# Designing a minibinder against a double-stranded DNA binding protein

The target was a double-stranded DNA binding protein, or possibly one domain of it: MKEAKKEKVEFDEAIHGAELQKLIEDSSAQKIKSEGFLQIVKDNVAKAKELGIETKKFNQLLNIYHKGIRERFEDEKTEVVDLYDSIFHK

The starting binder: SPMLEIIQEMRRYAQSESSRRALDRLERAVAAGRPAVEIIPLHQDAVIALLADVEEPGADRLWPIFFAFAGYAQALYERDERERARNN

Predicted complex (target, then binder):
């Protein structure tokens, strides 16, 4: 096993975005053995953290991708933003 | 049933309707005695939903619970495979 150095990296989409996408796709694609799925997700959460992405953010992205709910999620967020703008931008 | 007990442990961490529904589907399949090939994907759905619900300290506590369920699901899968082979 390769021992990872404990370094904090600031996430930069231009530099790290492709790797983040791959981690999300790998985590979502597991099908066959429950332990294999769990280990891959756990390892990819740790790798995403090394890239500088907040763990909760990675887990939310994974959930959105896994369920295929990107447009529904966007619509719900837009409703909140629109309401805020309506209230505070008179 | 150990799997049902573990589902109740996971339910303690559910904070969203999405997580509760994923656990409901998993619980129904386990209670109905569905084969492992159906239970395992439902567990995976519940894992992903629960991870999206909780803050990092809660997520750390969930990992041993997830692996405990996975152990029982694997044992069930191996039993299902033995029964299929015996029926040939």
């Amino acid at each position: 096993m390769k021992e990872a150095k404990k370094e904090k990296v600031e996430f930069d989409e231009a530099i790290h975005g492709a790797e983040l996408q791959k981690l999300i796709e790998d985590s979502s694609a597991q099908k066959i053995k429950s332990e294999g799925f769990l280990q891959i997700v756990k390892d990819n959460v740790a790798k995403a953290k090394e890239l500088g992405i907040e763990t909760k953010k990675f887990n939310q992205l994974l959930n959105i991708y896994h369920k295929g709910i990107r447009e529904r999620f966007e619509d719900e967020k837009t409703e909140v933003v629109d309401l805020y703008d309506s209230i505070f931008h008179k | 049933s150990p799997m049902l007990e573990i589902i109740q442990e996971m339910r303690r961490y559910a904070q969203s309707e999405s997580s509760r529904r994923a656990l409901d589907r998993l619980e129904r399949a386990v209670a109905a005695g569905r084969p492992a090939v159906e239970i395992i994907p439902l567990h995976q759905d519940a894992v992903i939903a629960l991870l999206a619900d909780v803050e990092e300290p809660g997520a750390d506590r969930l990992w041993p619970i997830f692996f405990a369920f996975a152990g029982y699901a694997q044992a069930l899968y191996e039993r299902d495979e033995r029964e299929r082979a015996r029926n040939n």

All structures here were computed rather than measured, and each effect on binding reflects how a structure prediction model judged the interface.

## Variant 1: V47->R + L51->E

On the binder's third helix, V47 rested against target F37 and L38, while L51 touched target N59 and hydrogen-bonded to it through the backbone. Computed binding went down, and the model could not place the variant reliably. Charged side chains probably suited this largely oily patch poorly. The starting design remained the parent sequence, the best so far and the base for further changes.

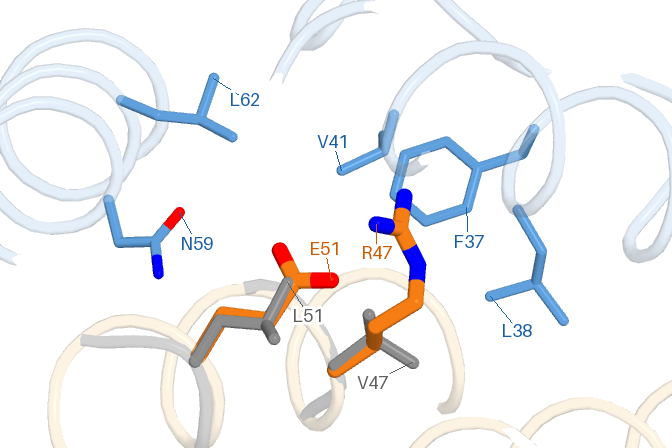
V47->R + L51->E overlaid on the parent pose near target F37, L38 and N59, with old side chains gray, new ones orange and target residues blue. Here and below, any dashes link polar atoms that lie close in one sampled model; the text follows the consensus of the predictions, so the two can differ.

## Variant 2: E56->K + F67->Y

In the binder's fourth helix, E56 formed a salt bridge with target K49 and a hydrogen bond with target T55, and F67 leaned on target L38. The pair lowered computed binding and left the pose uncertain. Lysine may have repelled K49, or tyrosine's hydroxyl may have been awkward beside the leucine.

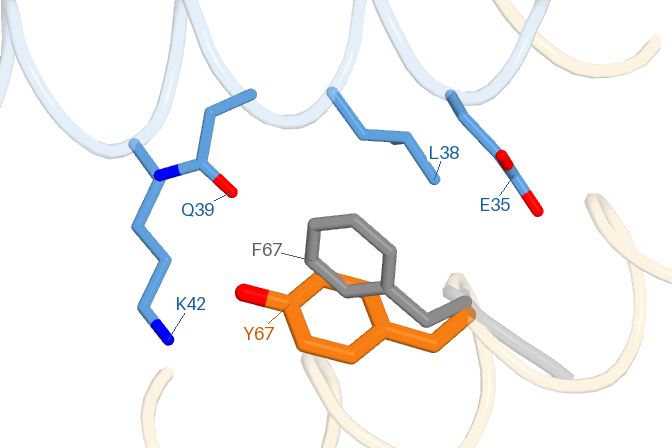
F67->Y overlaid on the parent pose beside target E35, L38 and Q39.

## Variant 3: A52->E + E56->Y

Binder A52, in the third helix, sat against target N63, while binder E56 reached target K49 and T55. Computed binding fell, with no dependable structure to show why. Glutamate may have been too large for alanine's space.

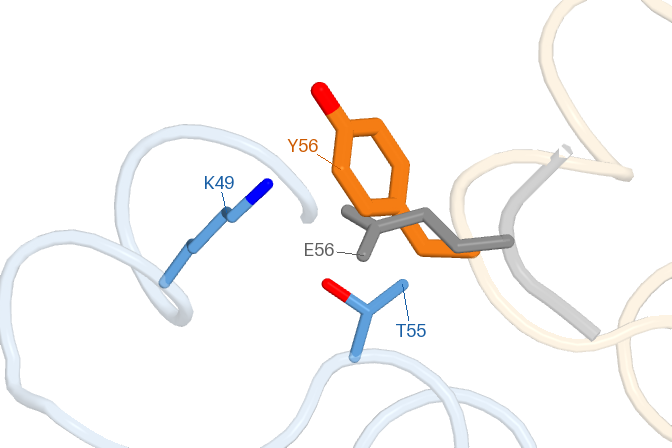
E56->Y overlaid on the parent pose near target K49 and T55.

## Variant 4: W63->Y + F67->Y

Both of these fourth-helix aromatics covered target L38, and W63 also reached target V41 and K42. With two tyrosines, computed binding went down and the binder's placement was unclear. A smaller ring and added hydroxyls may have made a poorer hydrophobic cover.

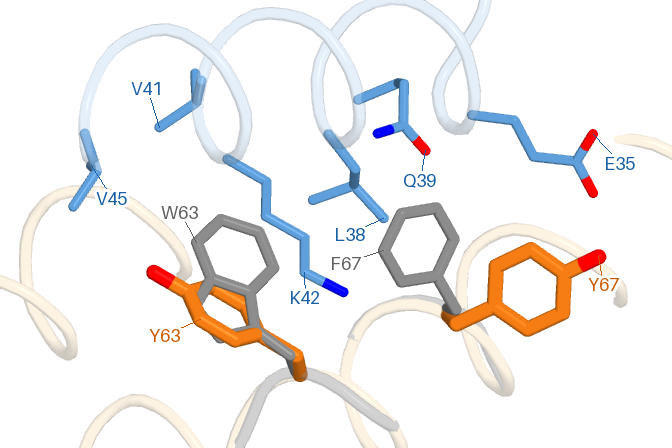
W63->Y + F67->Y overlaid on the parent pose around target L38, V41 and K42.

## Variant 5: S18->P + I48->A

S18, in the binder's second helix, hydrogen-bonded to target K67. I48, in the third, nestled among target F37, L62, N63 and H66. Computed binding dropped, and no convincing pose emerged. Alanine probably left a gap, though proline could also have disturbed its helix.

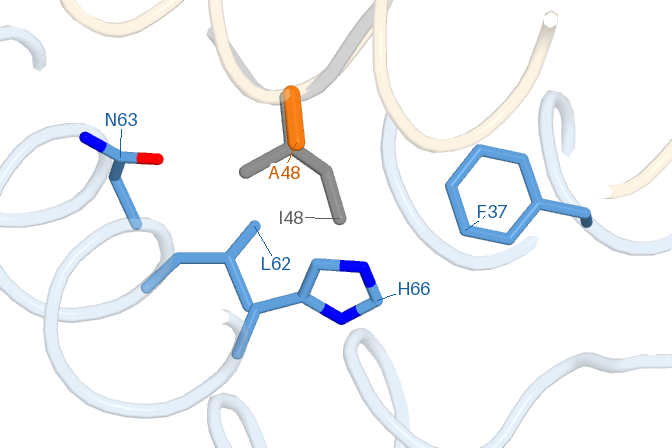
I48->A overlaid on the parent pose among target F37, L62, N63 and H66.

## Variant 6: I40->H + Q44->M

Along the binder's third helix, I40 touched target S34 and Q44 lay against target F37. These changes sent computed binding down. The pose was too uncertain to interpret, but histidine added polarity at one position while methionine removed a hydrogen-bonding amide at the other, and either could have hurt.

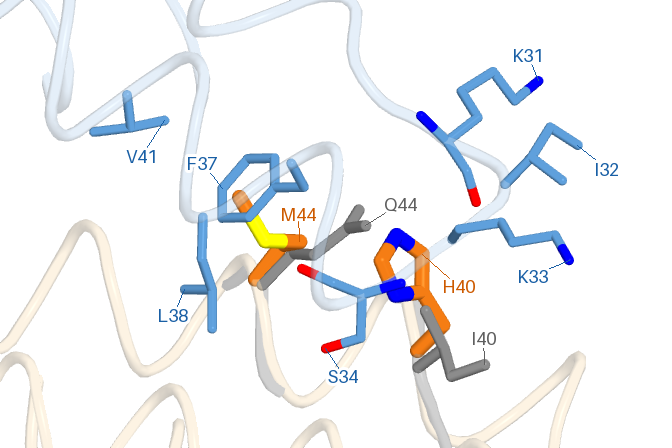
I40->H + Q44->M overlaid on the parent pose near target K31, S34 and F37.

## Variant 7: E55->Q + F66->I

Binder E55, in a loop, made a salt bridge with target K56, and F66, in the fourth helix, contacted target L38. The result was lower computed binding without a trustworthy pose. Losing the aromatic ring may have thinned the packing around L38, although the charge change was not tested separately.

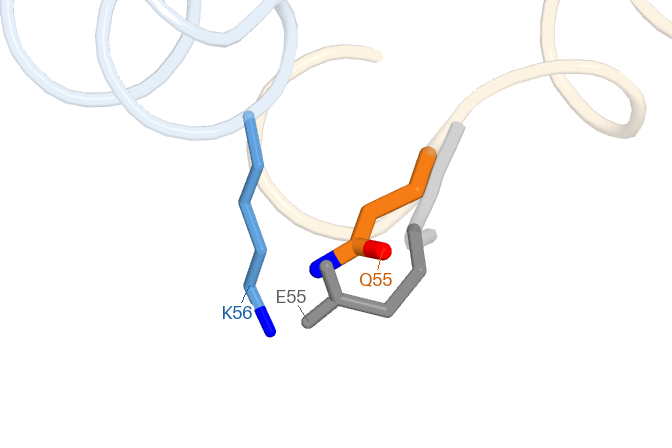
E55->Q beside target K56.

## Variant 8: L51->W + E56->N

Binder L51 lay against target N59, and binder E56 engaged target K49 and T55. Computed binding went down, and the model found no clear placement. Tryptophan may have been too bulky beside N59.

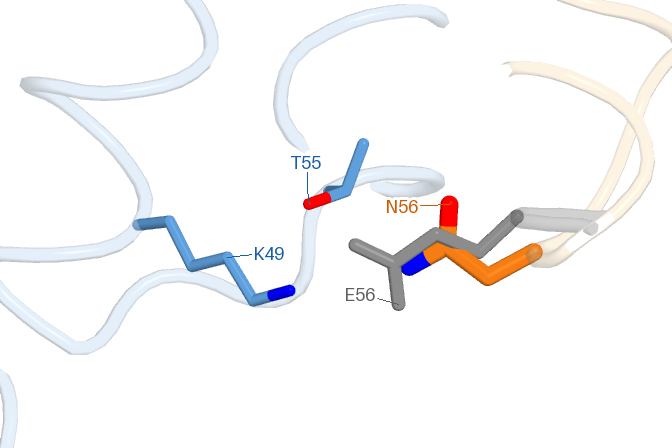
E56->N overlaid on the parent pose near target K49 and T55.

## Variant 9: S18->D + E55->D

Both binder positions faced target lysines: S18 hydrogen-bonded to K67, and E55 paired with K56. Computed binding went up, making this variant the parent sequence.

The new D18 lay against K67 and hydrogen-bonded to target N63, while the shorter D55 only grazed K56. Hydrogen bonds from binder L51 to target N59 and from binder E56 to target T55 disappeared. A negative charge near K67 may have outweighed those losses, but neither change was isolated.

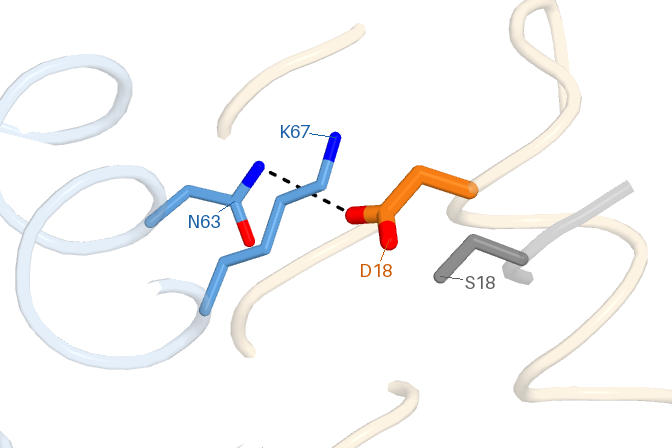
S18->D beside target N63 and K67.

## Variant 10: W63->Y + F67->Y

The double tyrosine change returned on the new parent sequence, where binder W63 still touched target L38, V41 and K42, and binder F67 touched L38. Computed binding declined.

Y63 kept L38 and K42 and hydrogen-bonded to the K42 backbone, but lost V41. Y67 contacted target E35 and L38 and hydrogen-bonded to target Q39, while binder I40 left target S34. The new hydrogen bonds apparently did not repay the altered packing or the cost of taking hydroxyls out of water.

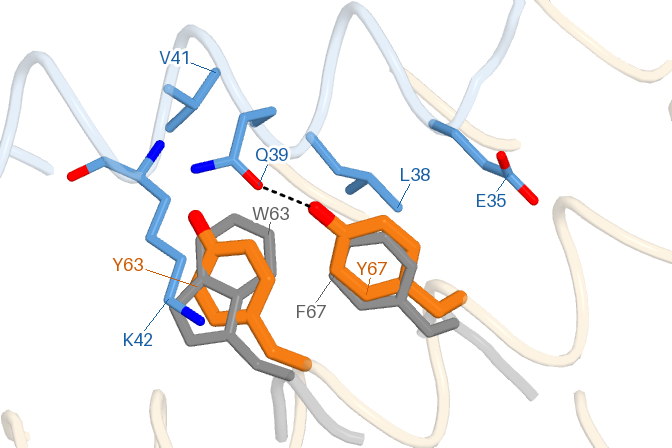
W63->Y + F67->Y with target L38, Q39, V41 and K42.

## Variant 11: A31->E + W63->Y

A31, in the binder's second helix, had no consistent target contact, whereas W63 spanned target L38, V41 and K42. This combination took computed binding down.

Binder E31 likewise found no partner, and Y63 held only K42, though binder F67 gained target E35. Reduced hydrophobic contact is a plausible cause, but an indirect effect of the glutamate cannot be excluded.

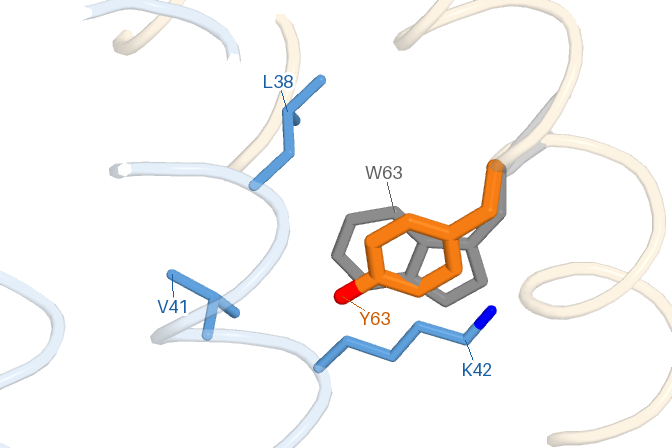
W63->Y beside target L38, V41 and K42.

## Variant 12: W63->Y + F67->G

Binder W63 and F67 shared the surface of target L38. Computed binding fell, and the pose became unreliable. Glycine removed an entire side chain and tends to loosen helices, so both packing and shape may have suffered.

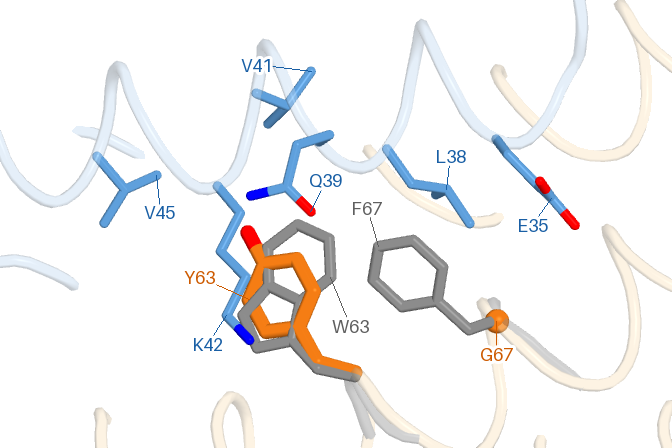
W63->Y + F67->G overlaid on the parent pose near target E35, L38 and K42.

## Variant 13: P41->R + E56->P

P41, in the binder's third helix, had no regular partner. E56, at the start of the fourth, paired with target K49 and touched target T55. Computed binding rose, and both changes joined the parent sequence.

R41 reached target Q30, while P56 made no lasting contact. Binder H43 gained a hydrogen bond to target S34, and binder F67 met target E35. Binder D18 lost its bond to target N63, and binder A52 lost contact with target Q60. The K49 salt bridge was evidently dispensable here. The Q30 contact may have helped, as may proline's rigidity at the start of a helix.

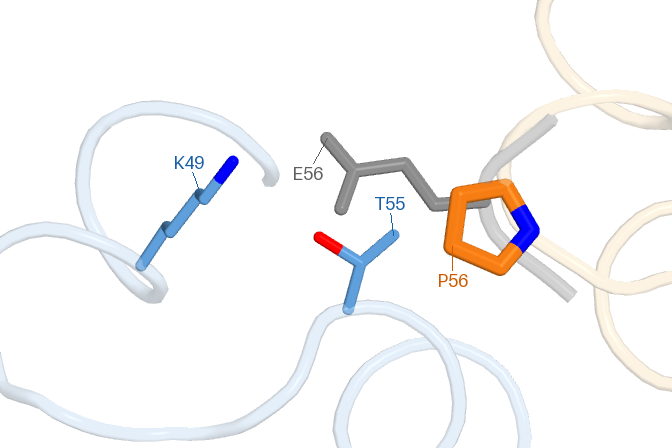
E56->P near target K49 and T55.

## Variant 14: V47->L + A49->V

In the binder's third helix, V47 sat against target F37 and L38, and A49 merely brushed target N63 and K67. Computed binding went down sharply, leaving no credible pose. Both replacements were hydrophobic but larger, which suggests little spare room along this helix.

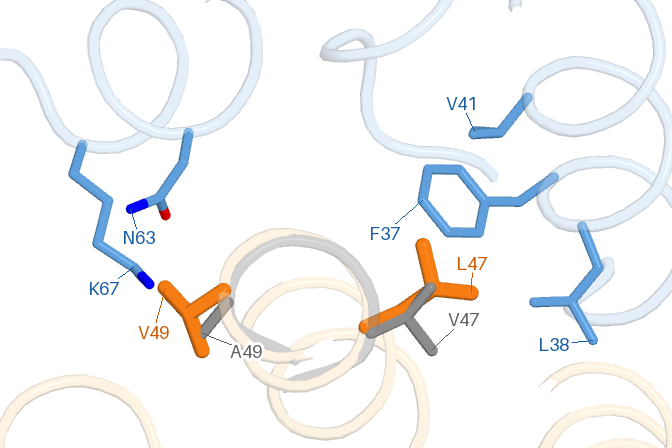
V47->L + A49->V overlaid on the parent pose near target F37, L38, N63 and K67.

## Variant 15: I48->Y + L51->Q

Binder I48 filled the space among target F37, L62, N63 and H66, with binder L51 alongside on target N59. A large drop in computed binding followed, and the placement was uncertain. Tyrosine may have overfilled the site, while glutamine gave up leucine's nonpolar surface.

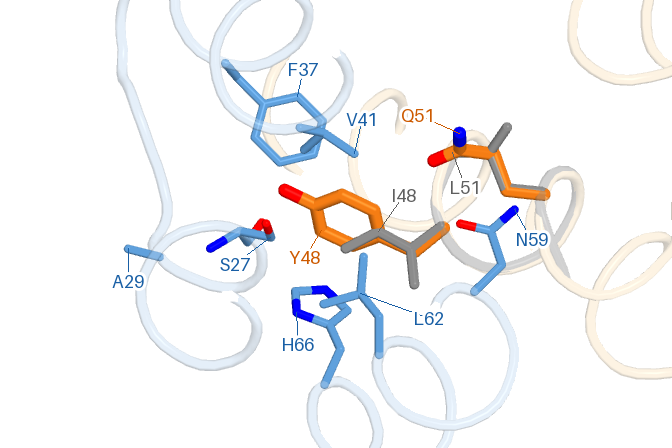
I48->Y + L51->Q overlaid on the parent pose near target F37, N59, L62 and H66.

## Variant 16: D45->Y + V47->F

Binder D45, also in the third helix, hydrogen-bonded to target H66, and V47 contacted target F37 and L38. Computed binding fell steeply, with no reliable pose. The two rings probably crowded the interface, and losing the aspartate's bond may have added to the cost.

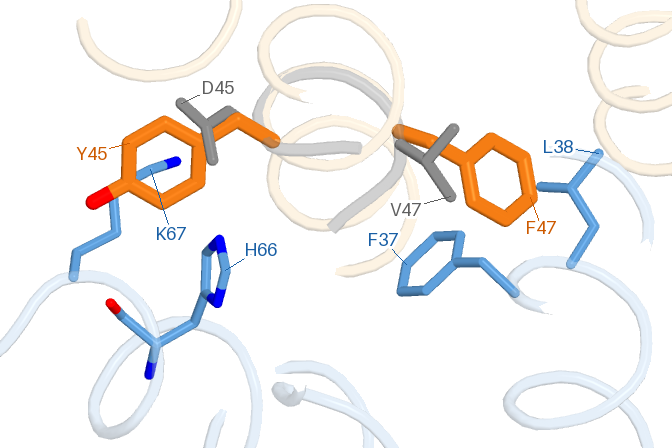
D45->Y + V47->F overlaid on the parent pose near target F37, L38 and H66.

## Variant 17: H43->F + W63->Y

H43, in the binder's third helix, hydrogen-bonded to target S34, while W63 covered target L38, V41 and K42. Computed binding went up, and both changes were kept.

F43 packed against S34 and L38, Y63 retained L38 and K42, and binder P56 now touched target T55. Since every earlier variant containing W63->Y had lost ground, phenylalanine's added cover over L38 is a plausible explanation, although H43->F was never tested alone.

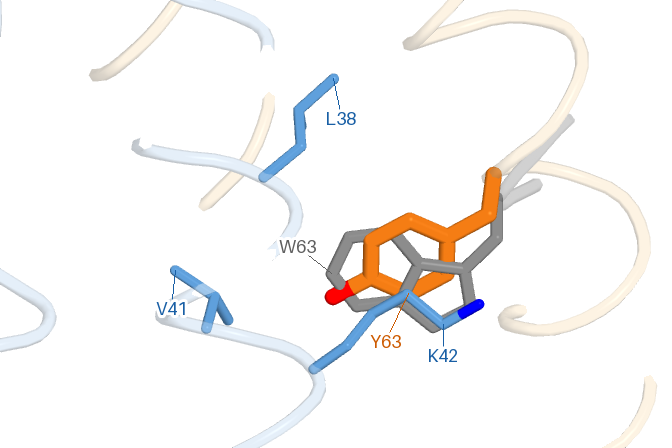
W63->Y with target L38, V41 and K42.

## The resulting design

Variant 17 was the best overall: SPMLEIIQEMRRYAQSEDSRRALDRLERAVAAGRPAVEIIRLFQDAVIALLADVDPPGADRLYPIFFAFAGYAQALYERDERERARNN

It carried S18->D + P41->R + H43->F + E55->D + E56->P + W63->Y. Its computed binding was far above the starting design's, and its interface was predicted with confidence.

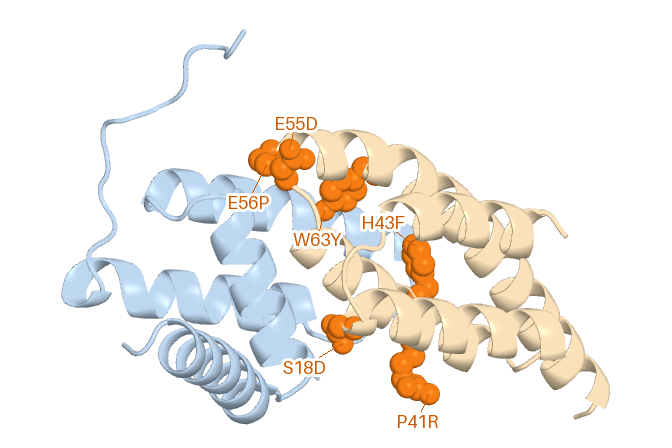
The final complex, with the target pale blue, the binder pale orange and side chains that differ from the start as orange spheres.

## What this target wants from a binder

The predictions favored a close hydrophobic fit around target F37 and L38. Compact, branched V47 and I48 formed the binder's center, with L51 beside them, while aromatics at binder positions 43, 63, 66 and 67 surrounded L38.

Polar binder residues suited the rim: R41 against target Q30, Q44 bonding to the backbone of target K31, and D45 bonding to target H66. The binder's original salt bridges from positions 55 and 56 could be given up.

Because changes always came in pairs, rules for single positions remain inferences. Still, the predictions argued against adding bulk or charge at binder position 47, shrinking or enlarging I48, replacing L51, or trading away the phenylalanines at 66 and 67. Tyrosine at 63 was favored only alongside phenylalanine at 43.